Student: What makes this surface hard to bind? It looks greasy in the middle, with charges scattered around it.

Tutor: That is the problem. The target is the S4 RNA-binding domain of tyrosine--tRNA ligase from Gluconobacter oxydans. A binder has to cover its exposed leucine, valine, isoleucine and alanine side chains without stranding the polar backbone of the strands beside them. Arginine, lysine, histidine and acidic residues lie close by, so a misplaced charge or polar group could be costly.

Student: Here are the sequences, numbered straight along each chain as shown.
Target: LPAFRVFQEAGLAASGGEARRLIRGGGGRVNDVVVSDENQTFTLDDLRDGVLKVSYGKKKHILLRPV
Starting antibody, heavy and light variable domains: VH: QVQLVQSGAEVKKPGSSVKVSCKASGGSVSKFVVSWVRQAPGQGLEWMGWIFAGNGNTNYAQKFQGRVIITADESSNTAYMELNSLKSEDTAVYYCAKGKVITIGGIPWIVTDPPRIWGQGTMVTVSS VL: DIVLTQTPLSLPVSLGDQASISCRSSQSLDPSQGNTGVHWYLQKPGQSPKLLIYKTSNRASGVPDRFSGSGSGTDFTLKISRVEAEDLGVYFCSQVDLQARLTFGAGTKLELK

Here is the predicted structure of the unmutated complex.
Amino acid sequence: LPAFRVFQEAGLAASGGEARRLIRGGGGRVNDVVVSDENQTFTLDDLRDGVLKVSYGKKKHILLRPV
Amino acid sequence: QVQLVQSGAEVKKPGSSVKVSCKASGGSVSKFVVSWVRQAPGQGLEWMGWIFAGNGNTNYAQKFQGRVIITADESSNTAYMELNSLKSEDTAVYYCAKGKVITIGGIPWIVTDPPRIWGQGTMVTVSS
Amino acid sequence: DIVLTQTPLSLPVSLGDQASISCRSSQSLDPSQGNTGVHWYLQKPGQSPKLLIYKTSNRASGVPDRFSGSGSGTDFTLKISRVEAEDLGVYFCSQVDLQARLTFGAGTKLELK
Repeated sequence: LPAFRVFQEAGLAASGGEARRLIRGGGGRVNDVVVSDENQTFTLDDLRDGVLKVSYGKKKHILLRPV
Repeated sequence: QVQLVQSGAEVKKPGSSVKVSCKASGGSVSKFVVSWVRQAPGQGLEWMGWIFAGNGNTNYAQKFQGRVIITADESSNTAYMELNSLKSEDTAVYYCAKGKVITIGGIPWIVTDPPRIWGQGTMVTVSS
Repeated sequence: DIVLTQTPLSLPVSLGDQASISCRSSQSLDPSQGNTGVHWYLQKPGQSPKLLIYKTSNRASGVPDRFSGSGSGTDFTLKISRVEAEDLGVYFCSQVDLQARLTFGAGTKLELK
């Protein structure tokens, strides 16, 4: 799953275009690590303490747990 | 918009069981988590557990482990909470609440946001 | 397990007063420790809880701007800048943990003097 889709499908970005701009601008993080490649893939191996933390800028965070 | 409508008030004797229903409309119960929260008269809110009907996974509060059974029936679009071995301290209003689930990469994920949509509550009175 | 402690438990006010309610967590709820802060609900008599503030400071849709939330770490505050009659009821702070389990404070009853 590409990184821009994670931000879009998690609801942090309203569109795929917004998600791509966020990532290109360095404002998107997964597990507190800046995502630099909008097409970087994420899997269940990326879970930390059973969750995936997705951040839009410094203030918008969402914690996701596979159910 | 999803709505949650619960079954009616019940009066029970100690030692018996109660099964409260929570019927969803405006969305499939298989697409979200249903949490159960109770509130004793004049008291605070106490989380009991949740179910994701899409795969049947549950999580129960330790206090209720062994006494609570949370189930769902996709065909009736209804979640249920059954509490066994009732005591007078189980007298409470029981609420269901919708927990958000989103699909990312084809996998369902619980979002740890607080519930926004709640059922109207079901009063369960346990008295001898 | 996380414990949320609200103070005060009862808050008598006059209409037009400022009101401030505290919620203290037994563990940090900062995003740096994998949490999303504190949420606030208002429950009016005979009604289900209604979400007011989520993730410490975000107002839910339709919530007036006289409600504000703040805090970090273990200390969180809900403020009402000018209490109106429709604001009376019981306020609960809440958190959602990494297993999507809910925790609630004991509640603060906002009532007329």

Tutor: The structures and the binding outcomes alike are computer estimates from predicted interfaces; nothing here has been measured. In the starting model, heavy W109 sits among target L44, L47, L52, L64, R65 and P66. Heavy I104 packs against target L1, V6, E9 and A10, and heavy I102 against target A10 and L64. Heavy W50 and F52 cover target V67, while the side chains of heavy N55 and N57 hydrogen-bond to its backbone. The light chain covers the edge around target V51, K53, H61 and L63.

Student: The first candidate is light N35Y, in CDR-L1. What does N35 do beforehand?

Tutor: It only grazes target L63. With the change, the candidate is predicted to bind better than the start, so it becomes the reference. Y35 still only grazes L63, so its own contacts don't explain the gain. Elsewhere, heavy V101 picks up target V67, heavy I104 adds L64 and light L98 adds L63, while heavy N57 loses its hydrogen bond to V67. An indirect effect on the fit is possible, but that is an inference.

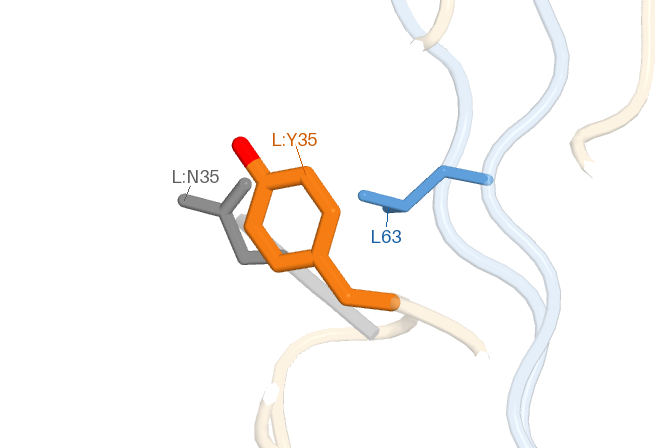
Light N35Y beside target L63, with the old side chain in gray, the new one in orange and the target in blue. Dashes in these pictures mark polar contacts in a single prediction; the text counts only contacts that most of the models share.

Student: With Y35 in the reference, consider heavy F52L + heavy T103S + light L98F. F52 packs on target V67, T103 grazes E9, and L98 packs on V51 and L63 while its backbone hydrogen-bonds to R65.

Tutor: The predicted effect is negative, and the reference stays. L52 still covers V67 and S103 still grazes E9. F98 keeps L63 and the backbone bond to R65 but loses V51, and heavy V101 loses V67. Perhaps the bulkier, flat phenylalanine suits the spot by V51 less well than leucine, though three changes together can't assign the blame.

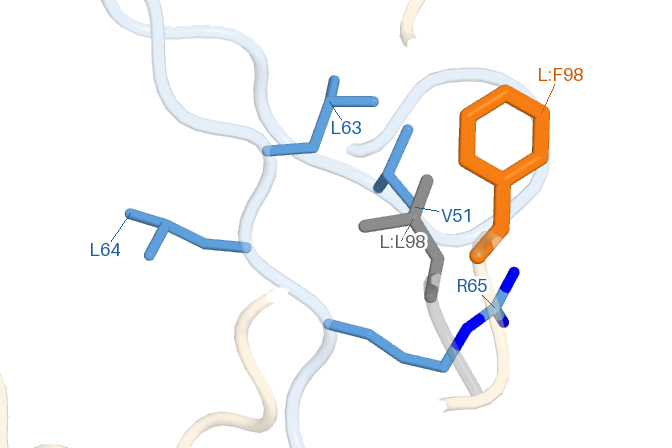
Light L98F with target V51, L63, L64 and R65.

Student: What about heavy I102G + light P31K + light G34A? I102 packs on target A10 and L64; P31 grazes H61 and G34 grazes L63.

Tutor: This candidate is expected to reduce affinity, so the reference is unchanged. G102 has no lasting target contact, K31 grazes K59 and A34 grazes H61. The whole predicted pose also shifts, which blurs the comparison. Glycine has no side chain to fill the space between A10 and L64, a likely part of the loss, but the light-chain changes are not separated from it.

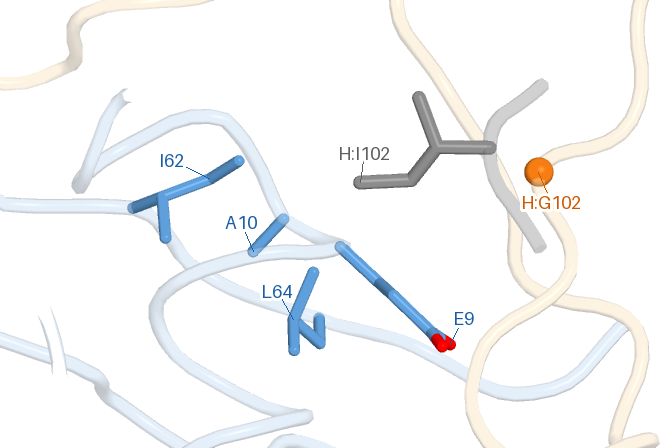
Heavy I102G with target E9, A10, I62 and L64.

Student: Heavy I110V is a smaller step. I110 packs on target V67 and pairs backbone to backbone with R65. Does one carbon matter?

Tutor: Hardly: the predicted effect is neutral, and the reference keeps I110. V110 retains both interactions and also packs on R65. Valine is slightly smaller but just as greasy, which probably explains the tie.

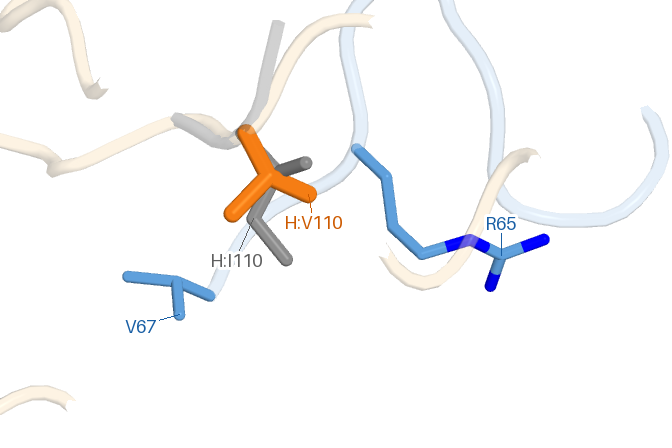
Heavy I110V with target R65 and V67.

Student: Now heavy F52M + heavy I107T + light Y35I. F52 packs on target V67, I107 packs on L44, and Y35 grazes L63.

Tutor: It is predicted to bind worse than the reference, which stands. I35 gains packing on target K53 and H61, and the side chain of light K55 gains a hydrogen bond to the backbone of H61. On the heavy chain, M52 merely grazes V67 and T107 loses L44. Small, polar threonine is a plausible poor substitute for isoleucine beside a leucine, but the three effects are not isolated.

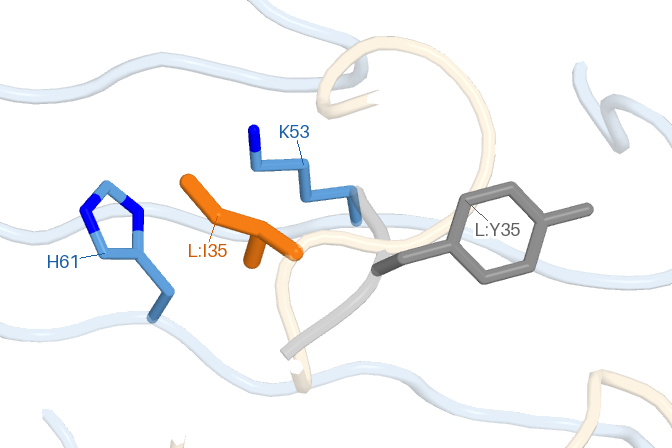
Light Y35I with target K53 and H61, the old binder laid onto the new pose.

Student: Heavy I104 packs on target L1, V6, E9, A10 and L64 in the reference. What if it becomes tyrosine, I104Y?

Tutor: The change is predicted to destabilize the complex, so I104 stays. Y104 reaches elsewhere: it packs on L1, R5, V6 and F42 and its side chain hydrogen-bonds to the backbone of L1. It gives up E9, A10 and L64, and heavy G105 loses its backbone hydrogen bond to E9. The larger aromatic ring probably cannot fill the same space as isoleucine.

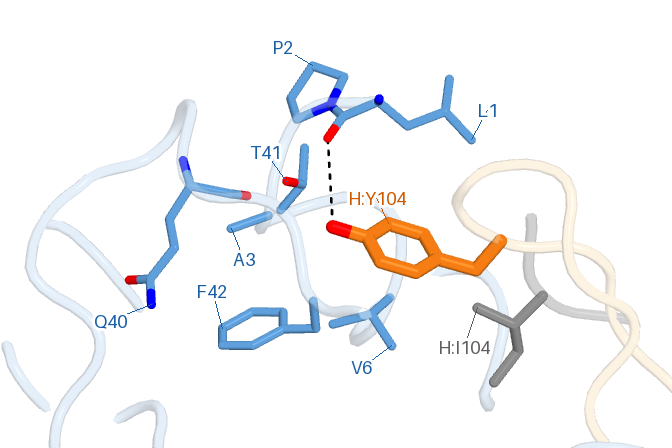
Heavy I104Y with target L1, P2, A3, V6, Q40, T41 and F42.

Student: Next is heavy T103Q + heavy P108W + heavy V111T. T103 grazes target E9, P108 packs on V67 and pairs with its backbone, and V111 packs on I62.

Tutor: No real change is predicted, and the reference is retained. W108 keeps the backbone pairing but not the packing on V67; T111 still packs on I62, and Q103 still grazes E9. Heavy N57 regains its side-chain hydrogen bond to the backbone of V67, while heavy V101 loses V67. Gains and losses may offset each other, but the group result cannot show that each change is harmless.

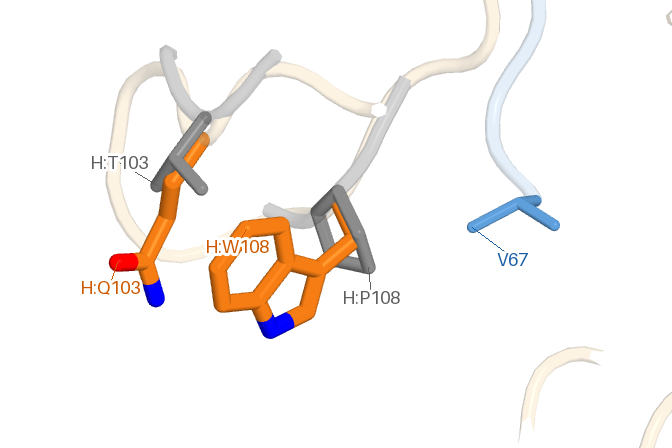
Heavy P108W and heavy T103Q with target V67.

Student: Then take heavy T103N alone. T103 only grazes target E9, so is there much to lose?

Tutor: Apparently not: the candidate is predicted to bind about as well as the reference, which keeps T103. N103 grazes E9 just as before. Heavy N57 gains its bond to the backbone of V67 and light L98 loses V51. A polar side chain at the edge of the contact probably has little influence.

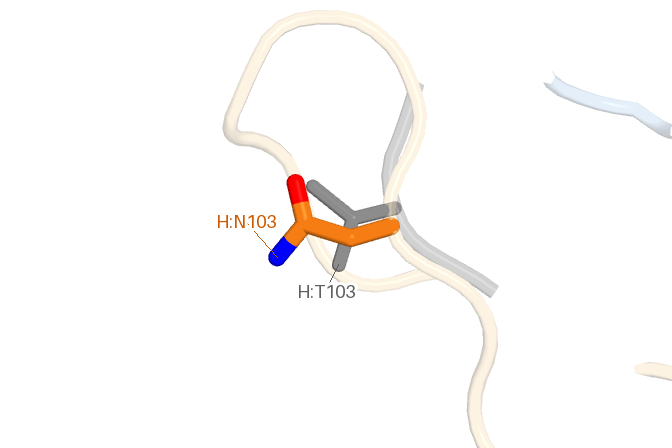
Heavy T103N, with no target residue close enough to be drawn.

Student: What about a charge at the greasy site: heavy I104K + light P31S + light G34M? I104 packs on target L1, V6, E9, A10 and L64, while P31 grazes H61 and G34 grazes L63.

Tutor: The predicted effect is strongly negative, and the reference remains. The model doesn't settle on a reliable arrangement, so no new contacts can be read from it. Burying lysine's charge among greasy side chains is a likely cost, but the two light-chain changes may contribute.

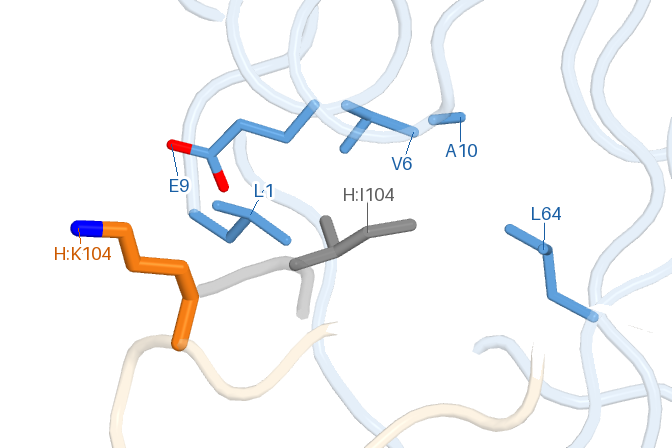
Heavy I104K laid onto the earlier design's pose, with target L1, V6, E9, A10 and L64.

Student: Then heavy I104L should be gentle. Leucine is as greasy as isoleucine and the same size, and I104 has those same five target neighbors.

Tutor: It is nonetheless predicted to bind far worse, so I104 is kept. L104 packs only on E9, losing L1, V6, A10 and L64. Hydrogen bonds gained by heavy N57 and T112 don't make up for that in the prediction. Since the two side chains differ mainly in where they branch, shape probably matters here as well as greasiness.

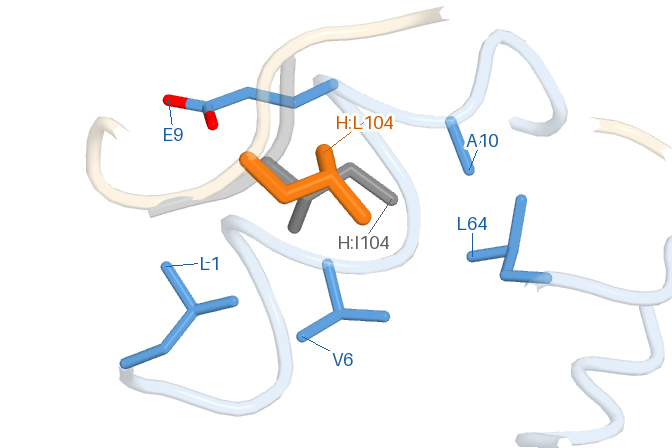
Heavy I104L with target L1, V6, E9, A10 and L64.

Student: Back to the light chain: Y35K. Y35 only grazes target L63, so could lysine do the same?

Tutor: It does graze L63, yet the change is expected to reduce affinity, and Y35 stays. Heavy I104 loses V6 and L64, and heavy V101 loses V67, despite new hydrogen bonds from heavy N57 and T112. K35 has no opposite charge among its listed contacts, so its charge may go unrewarded.

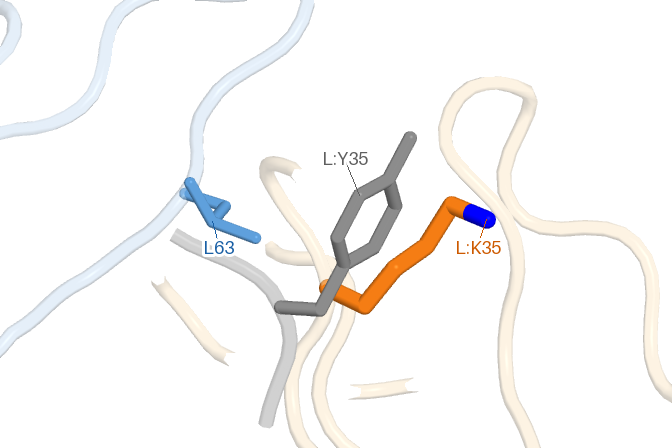
Light Y35K with target L63, the old binder laid onto the new pose.

Student: Light Q33W puts a large aromatic in CDR-L1. What does Q33 touch?

Tutor: Nothing on the target for long. The candidate is predicted to bind worse, leaving the reference as it was. W33 makes no lasting contact either, while heavy I104 loses L64 and heavy V101 loses V67. Heavy N57 and T112 gain hydrogen bonds, but not enough to offset the predicted loss. A bulky ring with no target partner may simply disturb the fit.

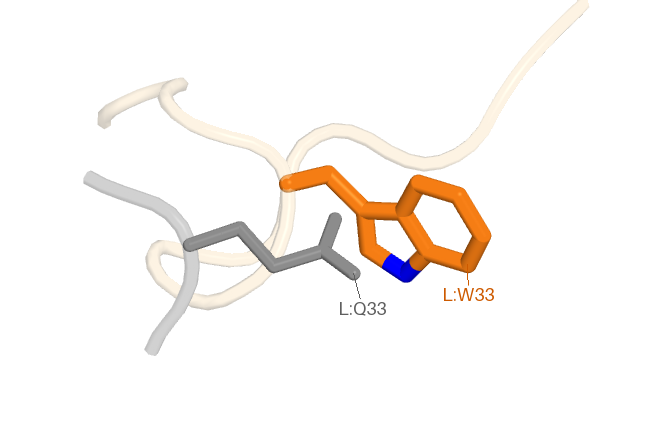
Light Q33W, with the old binder laid onto the new pose and no target residue close enough to be drawn.

Student: Consider heavy F52M + heavy P108V + light G34K. F52 and P108 both pack on target V67, P108 also pairs with its backbone, and G34 grazes L63.

Tutor: Together they are predicted to destabilize the complex severely; the reference stands. M52 and V108 keep their contacts with V67, and K34 forms a salt bridge with target D49. Even so, heavy I104 loses A10 and L64. The new charge pair evidently doesn't compensate in the model, though which change does the harm is unresolved.

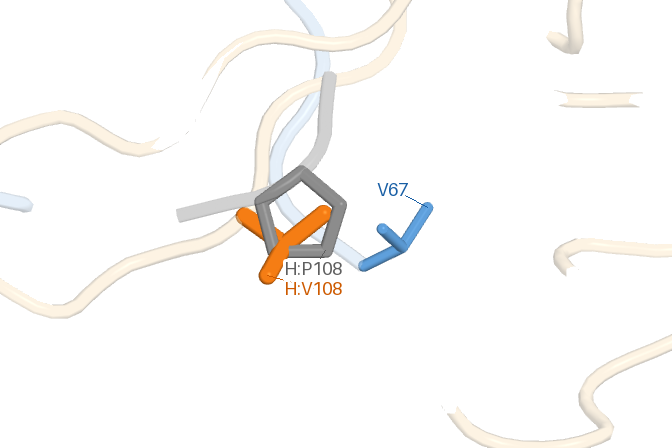
Heavy P108V with target V67.

Student: Heavy I102M keeps a greasy residue where I102 packs on target A10 and L64. Is that enough?

Tutor: Not according to the prediction, which is negative, so I102 remains. M102 holds on to A10 but loses L64, and light L98 loses V51. Methionine's longer, unbranched chain probably fills this space less well than isoleucine.

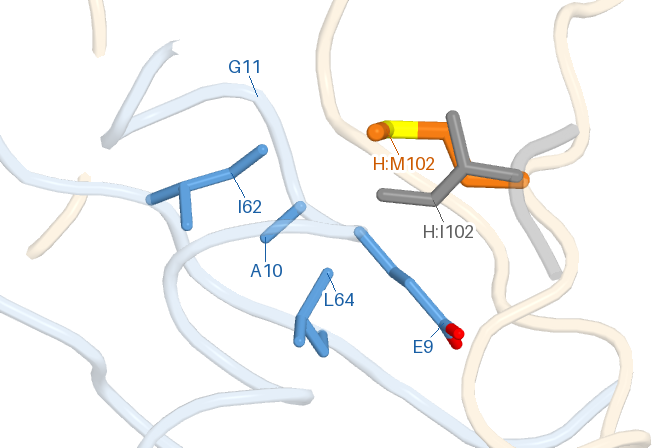
Heavy I102M with target E9, A10, G11, I62 and L64.

Student: Now I110V returns in company: heavy I110V + heavy T112L + light Q99G. I110 packs on target V67 and pairs with R65, T112 has no lasting contact in the reference, and Q99 packs on R65.

Tutor: This candidate is predicted to bind better, and all three changes join Y35 in the new reference. L112 packs on V51 and L63 and pairs backbone to backbone with L63. V110 keeps its pairing and covers R65 and V67, while G99 only grazes R65. Replacing polar threonine with greasy leucine beside V51 and L63 is a plausible source of the gain. I110V alone is neutral earlier, but T112L and Q99G are never separated.

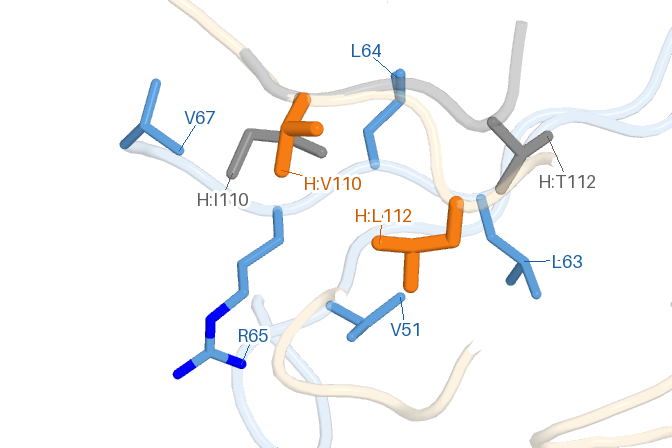
Heavy I110V and heavy T112L with target V51, L63, L64, R65 and V67.

Student: Against this new reference, what does light Y35Q do? Y35 still only grazes target L63.

Tutor: Its predicted effect is close to nil, so the reference keeps Y35. Q35 grazes L63 in the same way, and no other listed contact changes. An uncharged polar side chain seems to be tolerated here, so the aromatic ring is probably not essential.

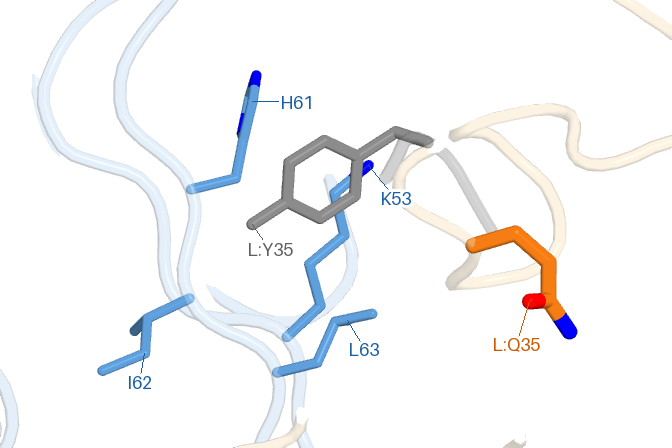
Light Y35Q with target K53, H61, I62 and L63.

Student: And heavy I104Q? In this reference I104 packs on target E9 and A10.

Tutor: The complex is predicted to be less stable, and I104 stays. The side chain of Q104 hydrogen-bonds to the backbone of L1, Q40 and F42, and packs on L1, V6, T41 and F42. It abandons E9 and A10, though, and heavy W109 loses L44 while heavy I102 loses L64. Polar glutamine probably suits the original greasy site poorly, and its new bonds don't make up the difference.

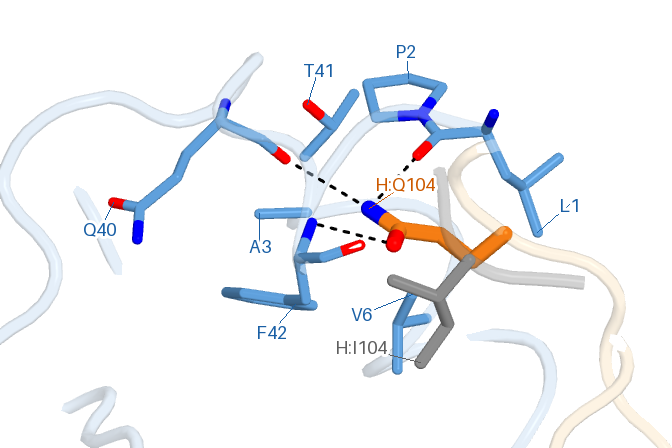
Heavy I104Q with target L1, P2, A3, V6, Q40, T41 and F42, the old binder laid onto the new pose.

Student: Which design is the overall best, then?

Tutor: The one carrying light N35Y + heavy I110V + heavy T112L + light Q99G. It is predicted to bind far better than the start, with moderate confidence in its modelled interface.
Best design, heavy and light variable domains: VH: QVQLVQSGAEVKKPGSSVKVSCKASGGSVSKFVVSWVRQAPGQGLEWMGWIFAGNGNTNYAQKFQGRVIITADESSNTAYMELNSLKSEDTAVYYCAKGKVITIGGIPWVVLDPPRIWGQGTMVTVSS VL: DIVLTQTPLSLPVSLGDQASISCRSSQSLDPSQGYTGVHWYLQKPGQSPKLLIYKTSNRASGVPDRFSGSGSGTDFTLKISRVEAEDLGVYFCSQVDLGARLTFGAGTKLELK

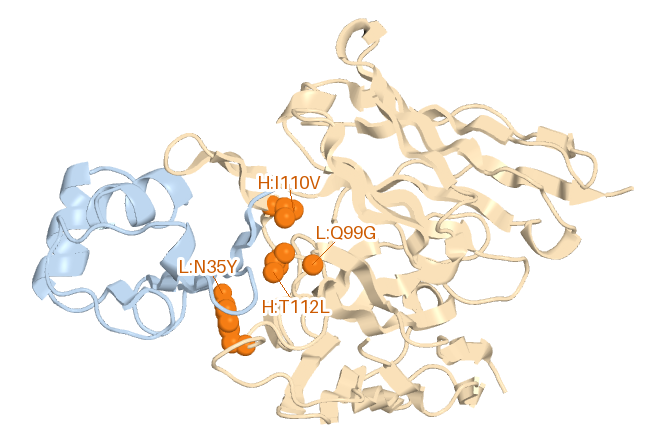
The whole final complex, with the target in pale blue, the binder in pale orange and the side chains that differ from the start as orange spheres.

Student: What does this target want from a binder?

Tutor: The predictions favor a greasy CDR-H3 whose shape matches the surface. Position 104 of the heavy chain is the clearest case: isoleucine beats leucine, tyrosine and glutamine one at a time, and lysine does very badly in a group. At heavy 102, isoleucine is favored over methionine, and glycine also fares worse in a group. Heavy 110 accepts either isoleucine or valine beside target R65 and V67. Leucine at heavy 112 looks promising against V51 and L63, with its share of the gain unproven.

Heavy W109 and W50 make greasy contacts in the models, and heavy N55 and N57 offer side-chain hydrogen bonds to the backbone of V67, but none of these is tested by a change. Phenylalanine at heavy 52 is a cautious choice, since leucine and methionine appear only in groups that do worse. Heavy 103 is more forgiving.

On the light chain, position 35 favors tyrosine over asparagine and tolerates glutamine, but not lysine. Tryptophan at light 33 is best avoided. Changes at light 31 and 34 appear only in losing groups, so caution is reasonable there without blaming either position. Above all, the predictions warn against trading well-packed greasy contacts for a new charge or hydrogen bond: several candidates gain such bonds and are still predicted to bind worse.